The starting design is an 88-residue helical minibinder, modelled against a cardiolipin synthase N-terminal domain-containing protein from Planococcaceae. It lies across a helical surface of the target, with its fourth helix supplying most of the interface.

Target sequence (possibly one domain of the protein): MGKKKNDSSMVGKAVTVAETALTLYTLQDVAKQKDFKMGNKLIWTPIVTFGKFVGPAAYYMFGRKSK

Starting design: DEIFARFRRRATRAIIRLFELILGRPPPERYYRKVERVFDLLERGDYRGAEREAFAPEPGMSPDEYIVLANLLVVAIRAAAALRLLLQ

Computed backbone of the complex, before any changes:
């Protein structure tokens, strides 16, 4: 029983909050873009919503235009 | 209680704004009722019910509108869950 229950719960909470914050930030960025390197708003919206950390990473790498 | 009410108001405005930014027009008023139903369920702690409502189609909803609104509602459900965790 000597497991670190609070530490495990804190990590899970931190991951959930971080994923949510990144998703929110990235969706706002997708919604504001007029043009994309690849795809469009309709393709990137579900990728970012359901892709946890990977979805936003893919958007910034392959979807978002530089500068 | 008051914190959730503020969250609900801000999230509702964000959903409407993001819907408009993505699709180029605001959601029809009938979709506002769906947003309200989702938040009513979230206030009761019924996250599975809120998810079911988020994915339930509305009469006359185009595939594009469905994709966008369902995604925004799912994000709102996740945000509500995260707020609850922060308040513990």
């Amino acid at each position: 029983m000597g497991k670190k229950k609070n530490d495990s719960s804190m990590v899970g909470k931190a991951v959930t909050v971080a994923e949510t914050a990144l998703t929110l930030y990235t969706l706002q960025d997708v919604a504001k873009q007029k043009d994309f390197k690849m795809g469009n708003k309709l393709i990137w919206t579900p990728i970012v919503t359901f892709g946890k950390f990977v979805g936003p990473a893919a958007y910034y790498m392959f979807g978002r235009k530089s500068k | 209680d008051e914190i959730f009410a503020r969250f609900r108001r801000r999230a509702t405005r964000a959903i409407i704004r993001l819907f408009e930014l993505i699709l180029g027009r605001p959601p029809p008023e009938r979709y506002y009722r769906k947003v309200e139903r989702v938040f009513d369920l979230l206030e009761r702690g019924d996250y599975r019910g809120a998810e079911r409502e988020a994915f339930a189609p509305e009469p006359g909803m185009s595939p594009d509108e469905y994709i966008v609104l369902a995604n925004l509602l799912v994000v709102a459900i996740r945000a509500a869950a995260a707020l609850r965790l922060l308040l513990q």

Along binder helix 4, Asp64, Ile67, Asn71 and Val74 cover the target's Leu42, Thr45, Pro46, Thr49 and Phe50. Binder Val75 and Arg78 sit between target Thr49 and the stretch from Thr23 to Leu27, while binder Ala82, Leu85, Leu86 and Gln88 follow the target from Thr20 back to Lys13. From helix 1, Leu18, Leu21 and Ile22 meet the target's Gln28, Ala31 and Lys41, and Phe55 in helix 3 rests on target Phe50.

All structures and binding changes here are computed, not measured, and reflect how favorable each variant's predicted interface looks. Each variant adds its mutations to the working design, meaning the best binder up to that point.

The first variant carries F55E and A79E, and is predicted to bind far more weakly than the starting design. Binder Phe55 originally lies against target Phe50, and Ala79 in helix 4 grazes target Thr20 and Leu24. The variant cannot be placed reliably, so its contacts are unknown. Both mutations bring a charge close to nonpolar side chains, and either could be responsible.

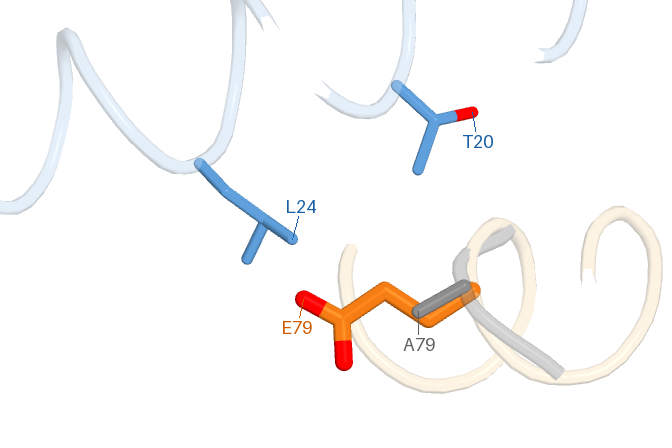
The binder's A79E mutation beside target Thr20 and Leu24, with the old side chain in gray, the new one in orange and target residues in blue. Throughout, dashed lines are the polar contacts of just the one model drawn; the text goes by what most predictions agree on, which may be fewer bonds.

Should R78T be made, recognition of the target is expected to deteriorate sharply. Binder Arg78 reaches from helix 4 to hydrogen-bond with target Thr23 and the backbone of Thr49, linking two parts of the site. With threonine, no dependable binding pose emerges, probably because this side chain is too short to span them. The starting design stays.

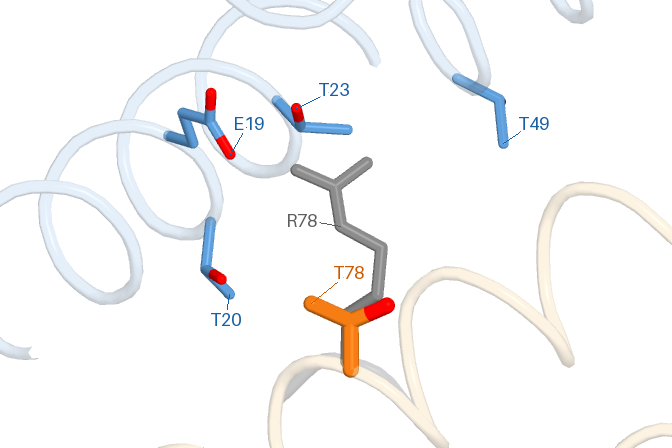
R78T near target Glu19, Thr20, Thr23 and Thr49, with the variant laid onto the earlier design's pose.

Comparing N71S with the working design gives a large predicted advantage to the variant. Binder Asn71, in helix 4, touches target Thr45, Pro46 and Thr49 and hydrogen-bonds to Thr49, whereas serine only rests against Thr49. Losing contacts does not itself explain a gain, but a smaller side chain may let the helix settle more comfortably. N71S joins the working design.

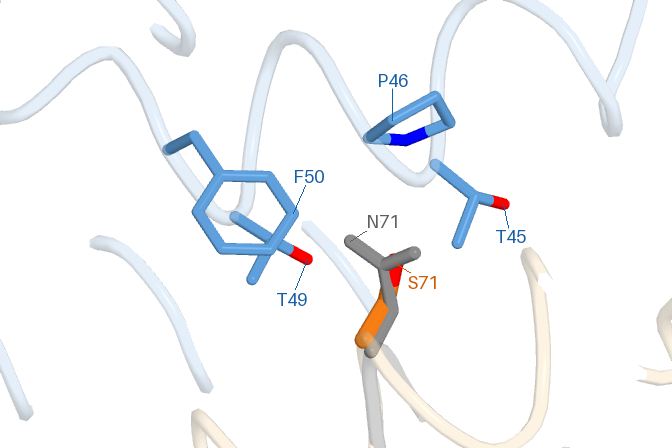
N71S facing target Thr45, Pro46, Thr49 and Phe50.

When I22L and D64E are introduced, modelled binding is greatly weakened. In helix 1, Leu22 meets target Ala31 and Lys41 just as isoleucine does, and in helix 4, Glu64 keeps the aspartate's contact with target Leu42. Both mutations are chemically conservative, and the contacts offer no explanation for the loss. Neither is kept.

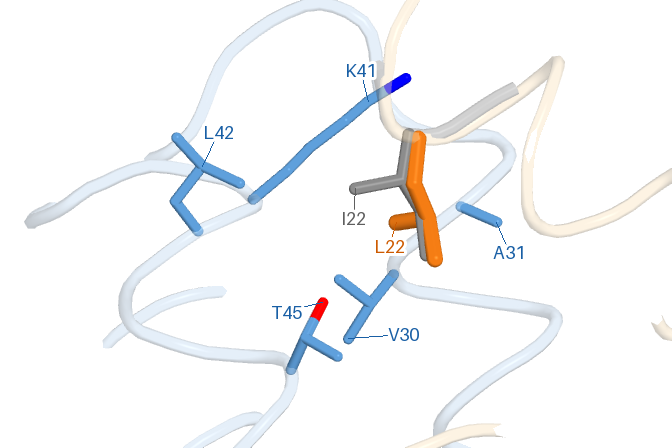
I22L among target Val30, Ala31, Lys41, Leu42 and Thr45.

K34A with V75A probably makes a better binder, according to the prediction. Position 34, in binder helix 2, has no lasting target contact with either side chain. In helix 4, Val75 presses on target Leu24, Leu27 and Thr49, which alanine only brushes. Relief of crowding there is plausible, although this pair alone cannot assign the credit. Both mutations are carried forward.

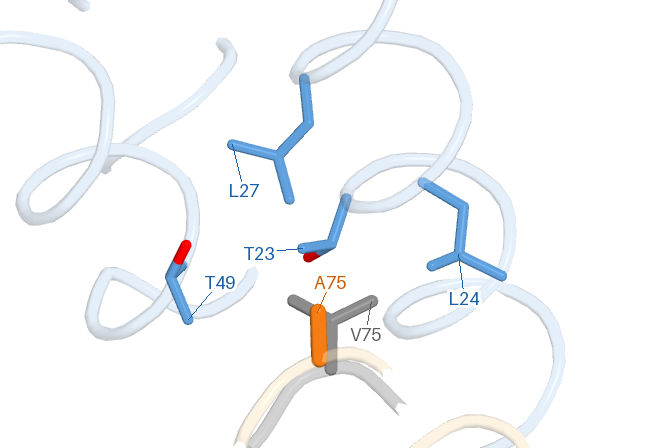
V75A next to target Thr23, Leu24, Leu27 and Thr49.

The variant with V68L and A75G is computed to bind much more weakly than the working design. In helix 4, Val68 lightly touches target Leu42, and leucine adds a glancing contact with Thr45. Binder Gly75 stays near target Leu24 and Thr49 but loses Leu27. Glycine may destabilize the helix, or the larger leucine may fit poorly. The pair is dropped.

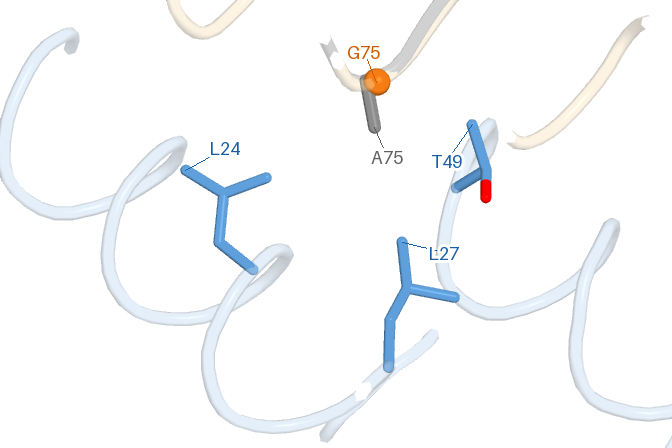
A75G opposite target Leu24, Leu27 and Thr49.

If V74L and L86Q are made together, predicted recognition falls steeply. Binder Leu74 still sits against target Thr49 and Phe50, as valine does. Near the end of helix 4, Gln86 only skims target Val17, where leucine makes a hydrophobic contact. Extra bulk at 74, polarity at 86 or both could account for the loss.

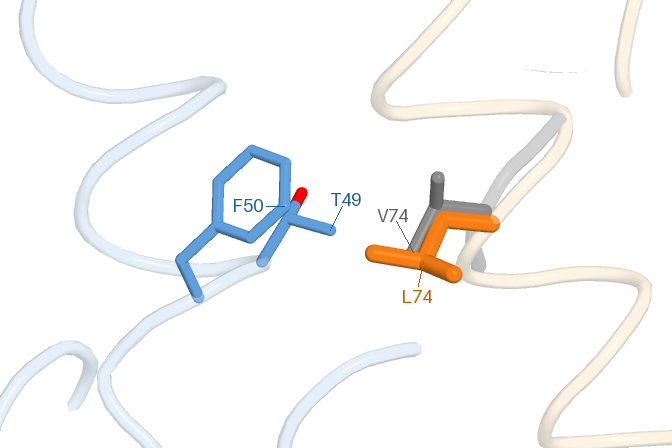
V74L against target Thr49 and Phe50.

Between the I67Y and V74I variant and the working design, predicted binding favors the working design. Binder Ile67 lies on target Pro46, but tyrosine finds no stable contact, perhaps because its ring does not fit there. Binder Ile74 retains target Thr49 and Phe50. The lost proline contact is the visible change, though the added bulk at 74 may matter too.

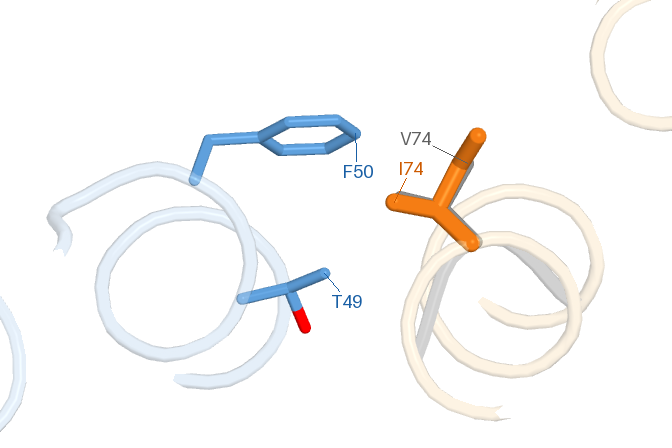
V74I beside target Thr49 and Phe50.

When R78L enters the working design, modelled binding is severely weakened. Binder Arg78 now lies along target Thr20 and Thr23 while hydrogen-bonding to Thr23 and the Thr49 backbone. Leucine's side chain cannot form those bonds and scarcely reaches Thr20 and Thr49. A new contact between binder Leu72 and target Leu27 does not compensate, suggesting that this spot needs both reach and hydrogen-bond donors.

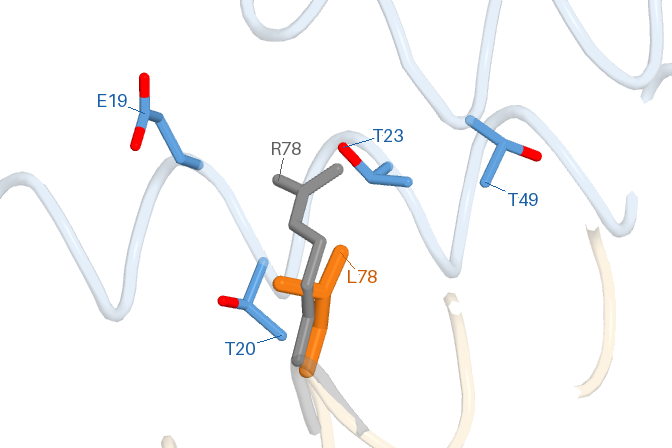
R78L with target Glu19, Thr20, Thr23 and Thr49.

P57E with S71N is predicted to give a worse binder. Position 57, in a binder loop, makes no steady contact before or after. Restoring Asn71 recovers the contacts with target Thr45 and Pro46 and the hydrogen bond to Thr49, while binder Ile67 loses its hold on Pro46. The asparagine could be responsible, as could a loop loosened by losing its proline.

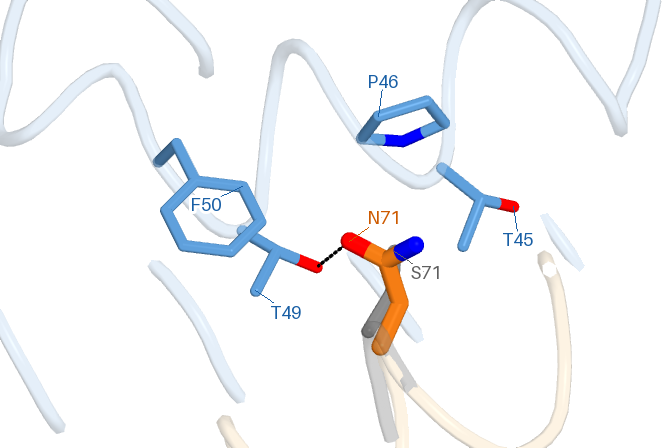
S71N near target Thr45, Pro46, Thr49 and Phe50.

Evaluated alone, S71N is also predicted to bind more weakly than the working design. Asparagine again touches target Thr45, Pro46 and Thr49 and hydrogen-bonds to Thr49, this time without costing binder Ile67 its contact. The reversion is therefore enough to cause a loss. One hydrogen bond may not repay the cost of fitting a larger polar group into the interface.

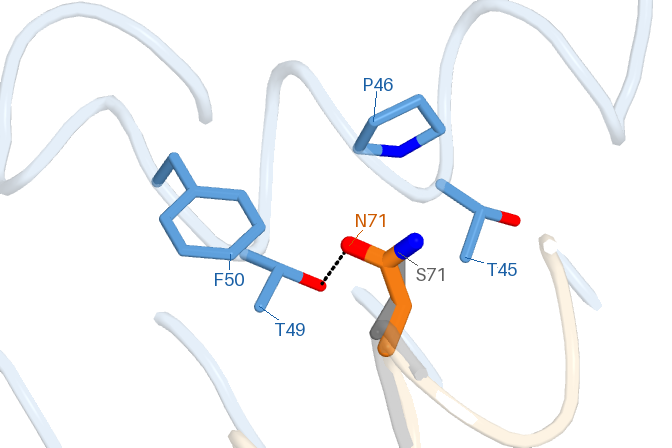
The S71N mutation alongside target Thr45, Pro46, Thr49 and Phe50.

Should I67V be made, recognition is expected to continue essentially unaltered. Valine is one carbon smaller than isoleucine but is likewise branched and nonpolar, and it still rests on target Pro46. That appears sufficient for covering the proline ring. With no clear gain, the working design keeps Ile67.

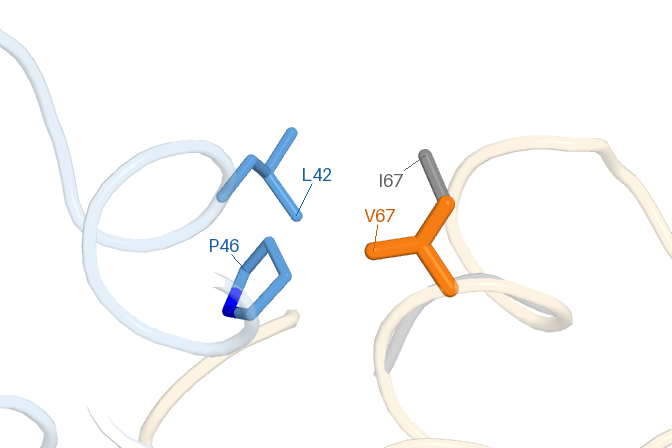
I67V beside target Leu42 and Pro46.

A34K against the working design is roughly a tie in predicted binding. Neither side chain at this helix 2 position engages the target steadily. Because restoring lysine makes little difference, the earlier gain from K34A with V75A can be attributed to V75A. Ala34 stays in the working design.

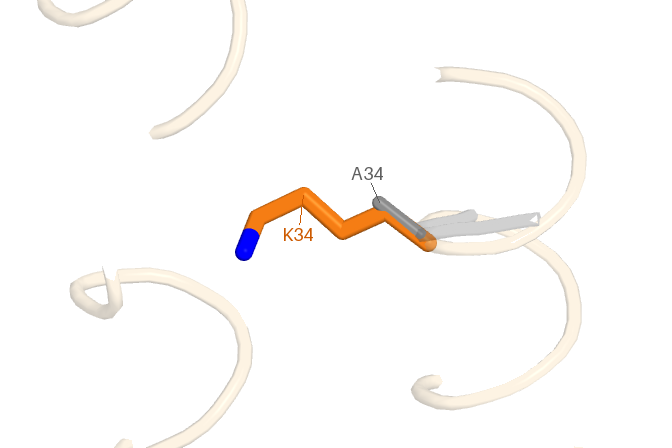
A34K on the binder, with no target residue close enough to be drawn.

When L23Q and R78W are introduced, computed binding drops a long way. Binder position 23, in helix 1, only grazes target Leu42 in either form. Binder Trp78 lies against target Thr23, Thr49 and Lys52 but makes none of the arginine's hydrogen bonds. Their loss fits the other results at 78, although L23Q may contribute.

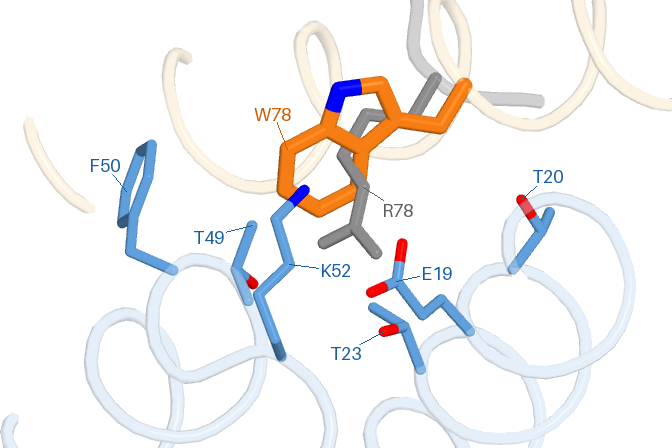
R78W among target Glu19, Thr20, Thr23, Thr49, Phe50 and Lys52.

V74L with Q88E comes out of the prediction as a likely worse binder. Leu74 keeps the contacts with target Thr49 and Phe50, and at the binder's C-terminus Glu88 turns a hydrogen bond with target Lys13 into a salt bridge. That pairing looks favorable, though exposed salt bridges often add little. Suspicion falls on V74L, which also appears in an earlier losing pair, but its effect is not isolated.

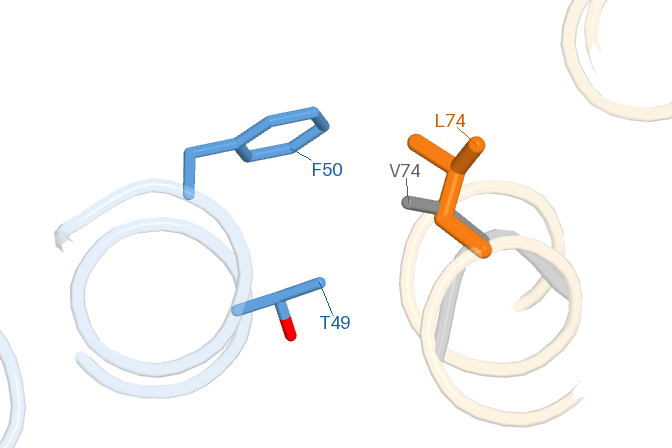
V74L facing target Thr49 and Phe50.

The variant carrying D64Y and V74Q is predicted to bind far more weakly than the working design. Binder Tyr64 contacts target Leu42 as aspartate does. Binder Gln74 keeps target Phe50 but loses Thr49. A long polar side chain may be a poor substitute for compact valine on this patch, though the tyrosine cannot be ruled out.

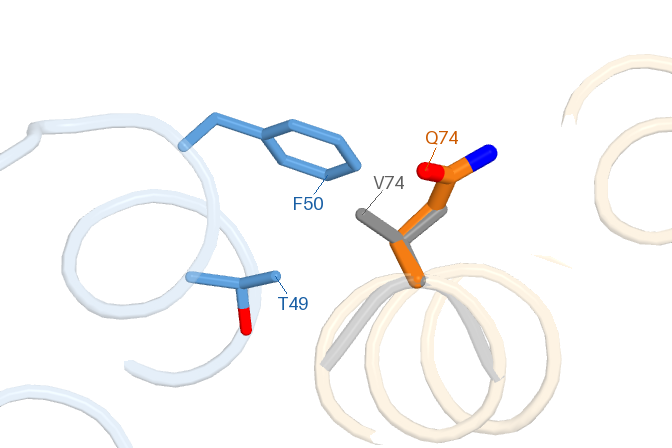
V74Q next to target Thr49 and Phe50.

If L86A is made, predicted recognition stays about the same. Alanine gives up the leucine's contact with target Val17, so that contact at the end of helix 4 seems dispensable. Its weakening alone is thus unlikely to explain the large loss from V74L with L86Q. Leu86 is retained.

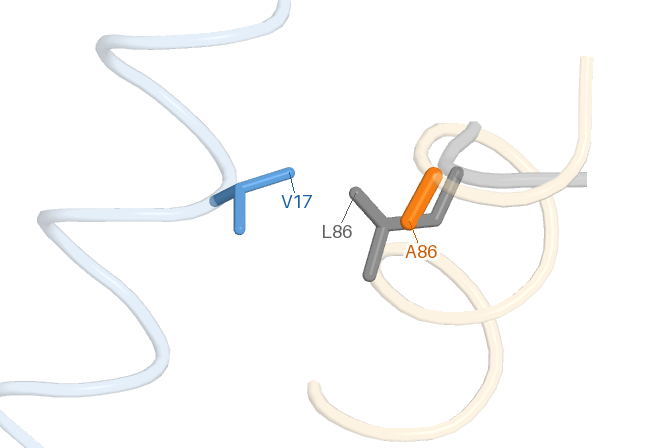
L86A near target Val17.

L86V and the working design are about level in modelled binding. Valine preserves the nonpolar contact with target Val17, yet fares much like alanine, which lacks it. Side-chain size appears to matter little here, and the mutation is not carried forward.

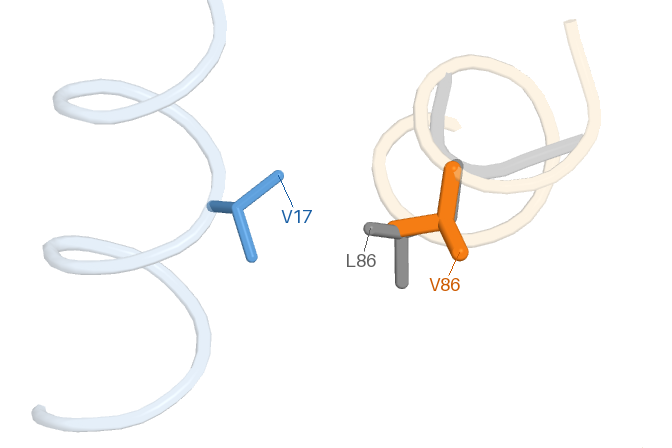
L86V beside target Val17.

The best design overall carries K34A, N71S and V75A. It is predicted to bind far better than the starting design, and its interface is modelled with confidence.

Final design: DEIFARFRRRATRAIIRLFELILGRPPPERYYRAVERVFDLLERGDYRGAEREAFAPEPGMSPDEYIVLASLLVAAIRAAAALRLLLQ

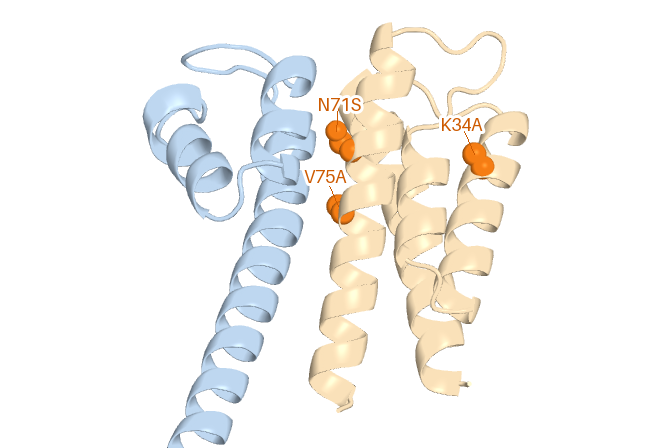
The whole final complex, with the target in pale blue, the binder in pale orange and the side chains that differ from the start as orange spheres.

Against this target, the predictions favor a helix that pairs small side chains at 71 and 75 with a long hydrogen-bond donor at 78. Binder Arg78 bridges target Thr23 and the Thr49 backbone, and every variant replacing it fares far worse. Serine is preferred to asparagine at 71, and alanine to valine at 75, even though the larger residues touch more of the target.

Around that core, binder position 67 accepts isoleucine or valine against target Pro46, and Val74 is the safest choice against target Thr49 and Phe50, although its replacements appear only in pairs. The favored design also keeps Phe55 on target Phe50, and Leu18, Leu21 and Ile22 on the patch formed by target Gln28, Ala31 and Lys41. Position 34 takes lysine or alanine, and 86 takes leucine, valine or alanine.

The predictions argue most clearly against removing Arg78 or enlarging Ser71 to asparagine. On the weaker evidence of paired mutations, they also discourage glutamate at 55 and 79, tyrosine at 67, glycine at 75, larger or polar side chains at 74, and even the conservative combination of I22L and D64E.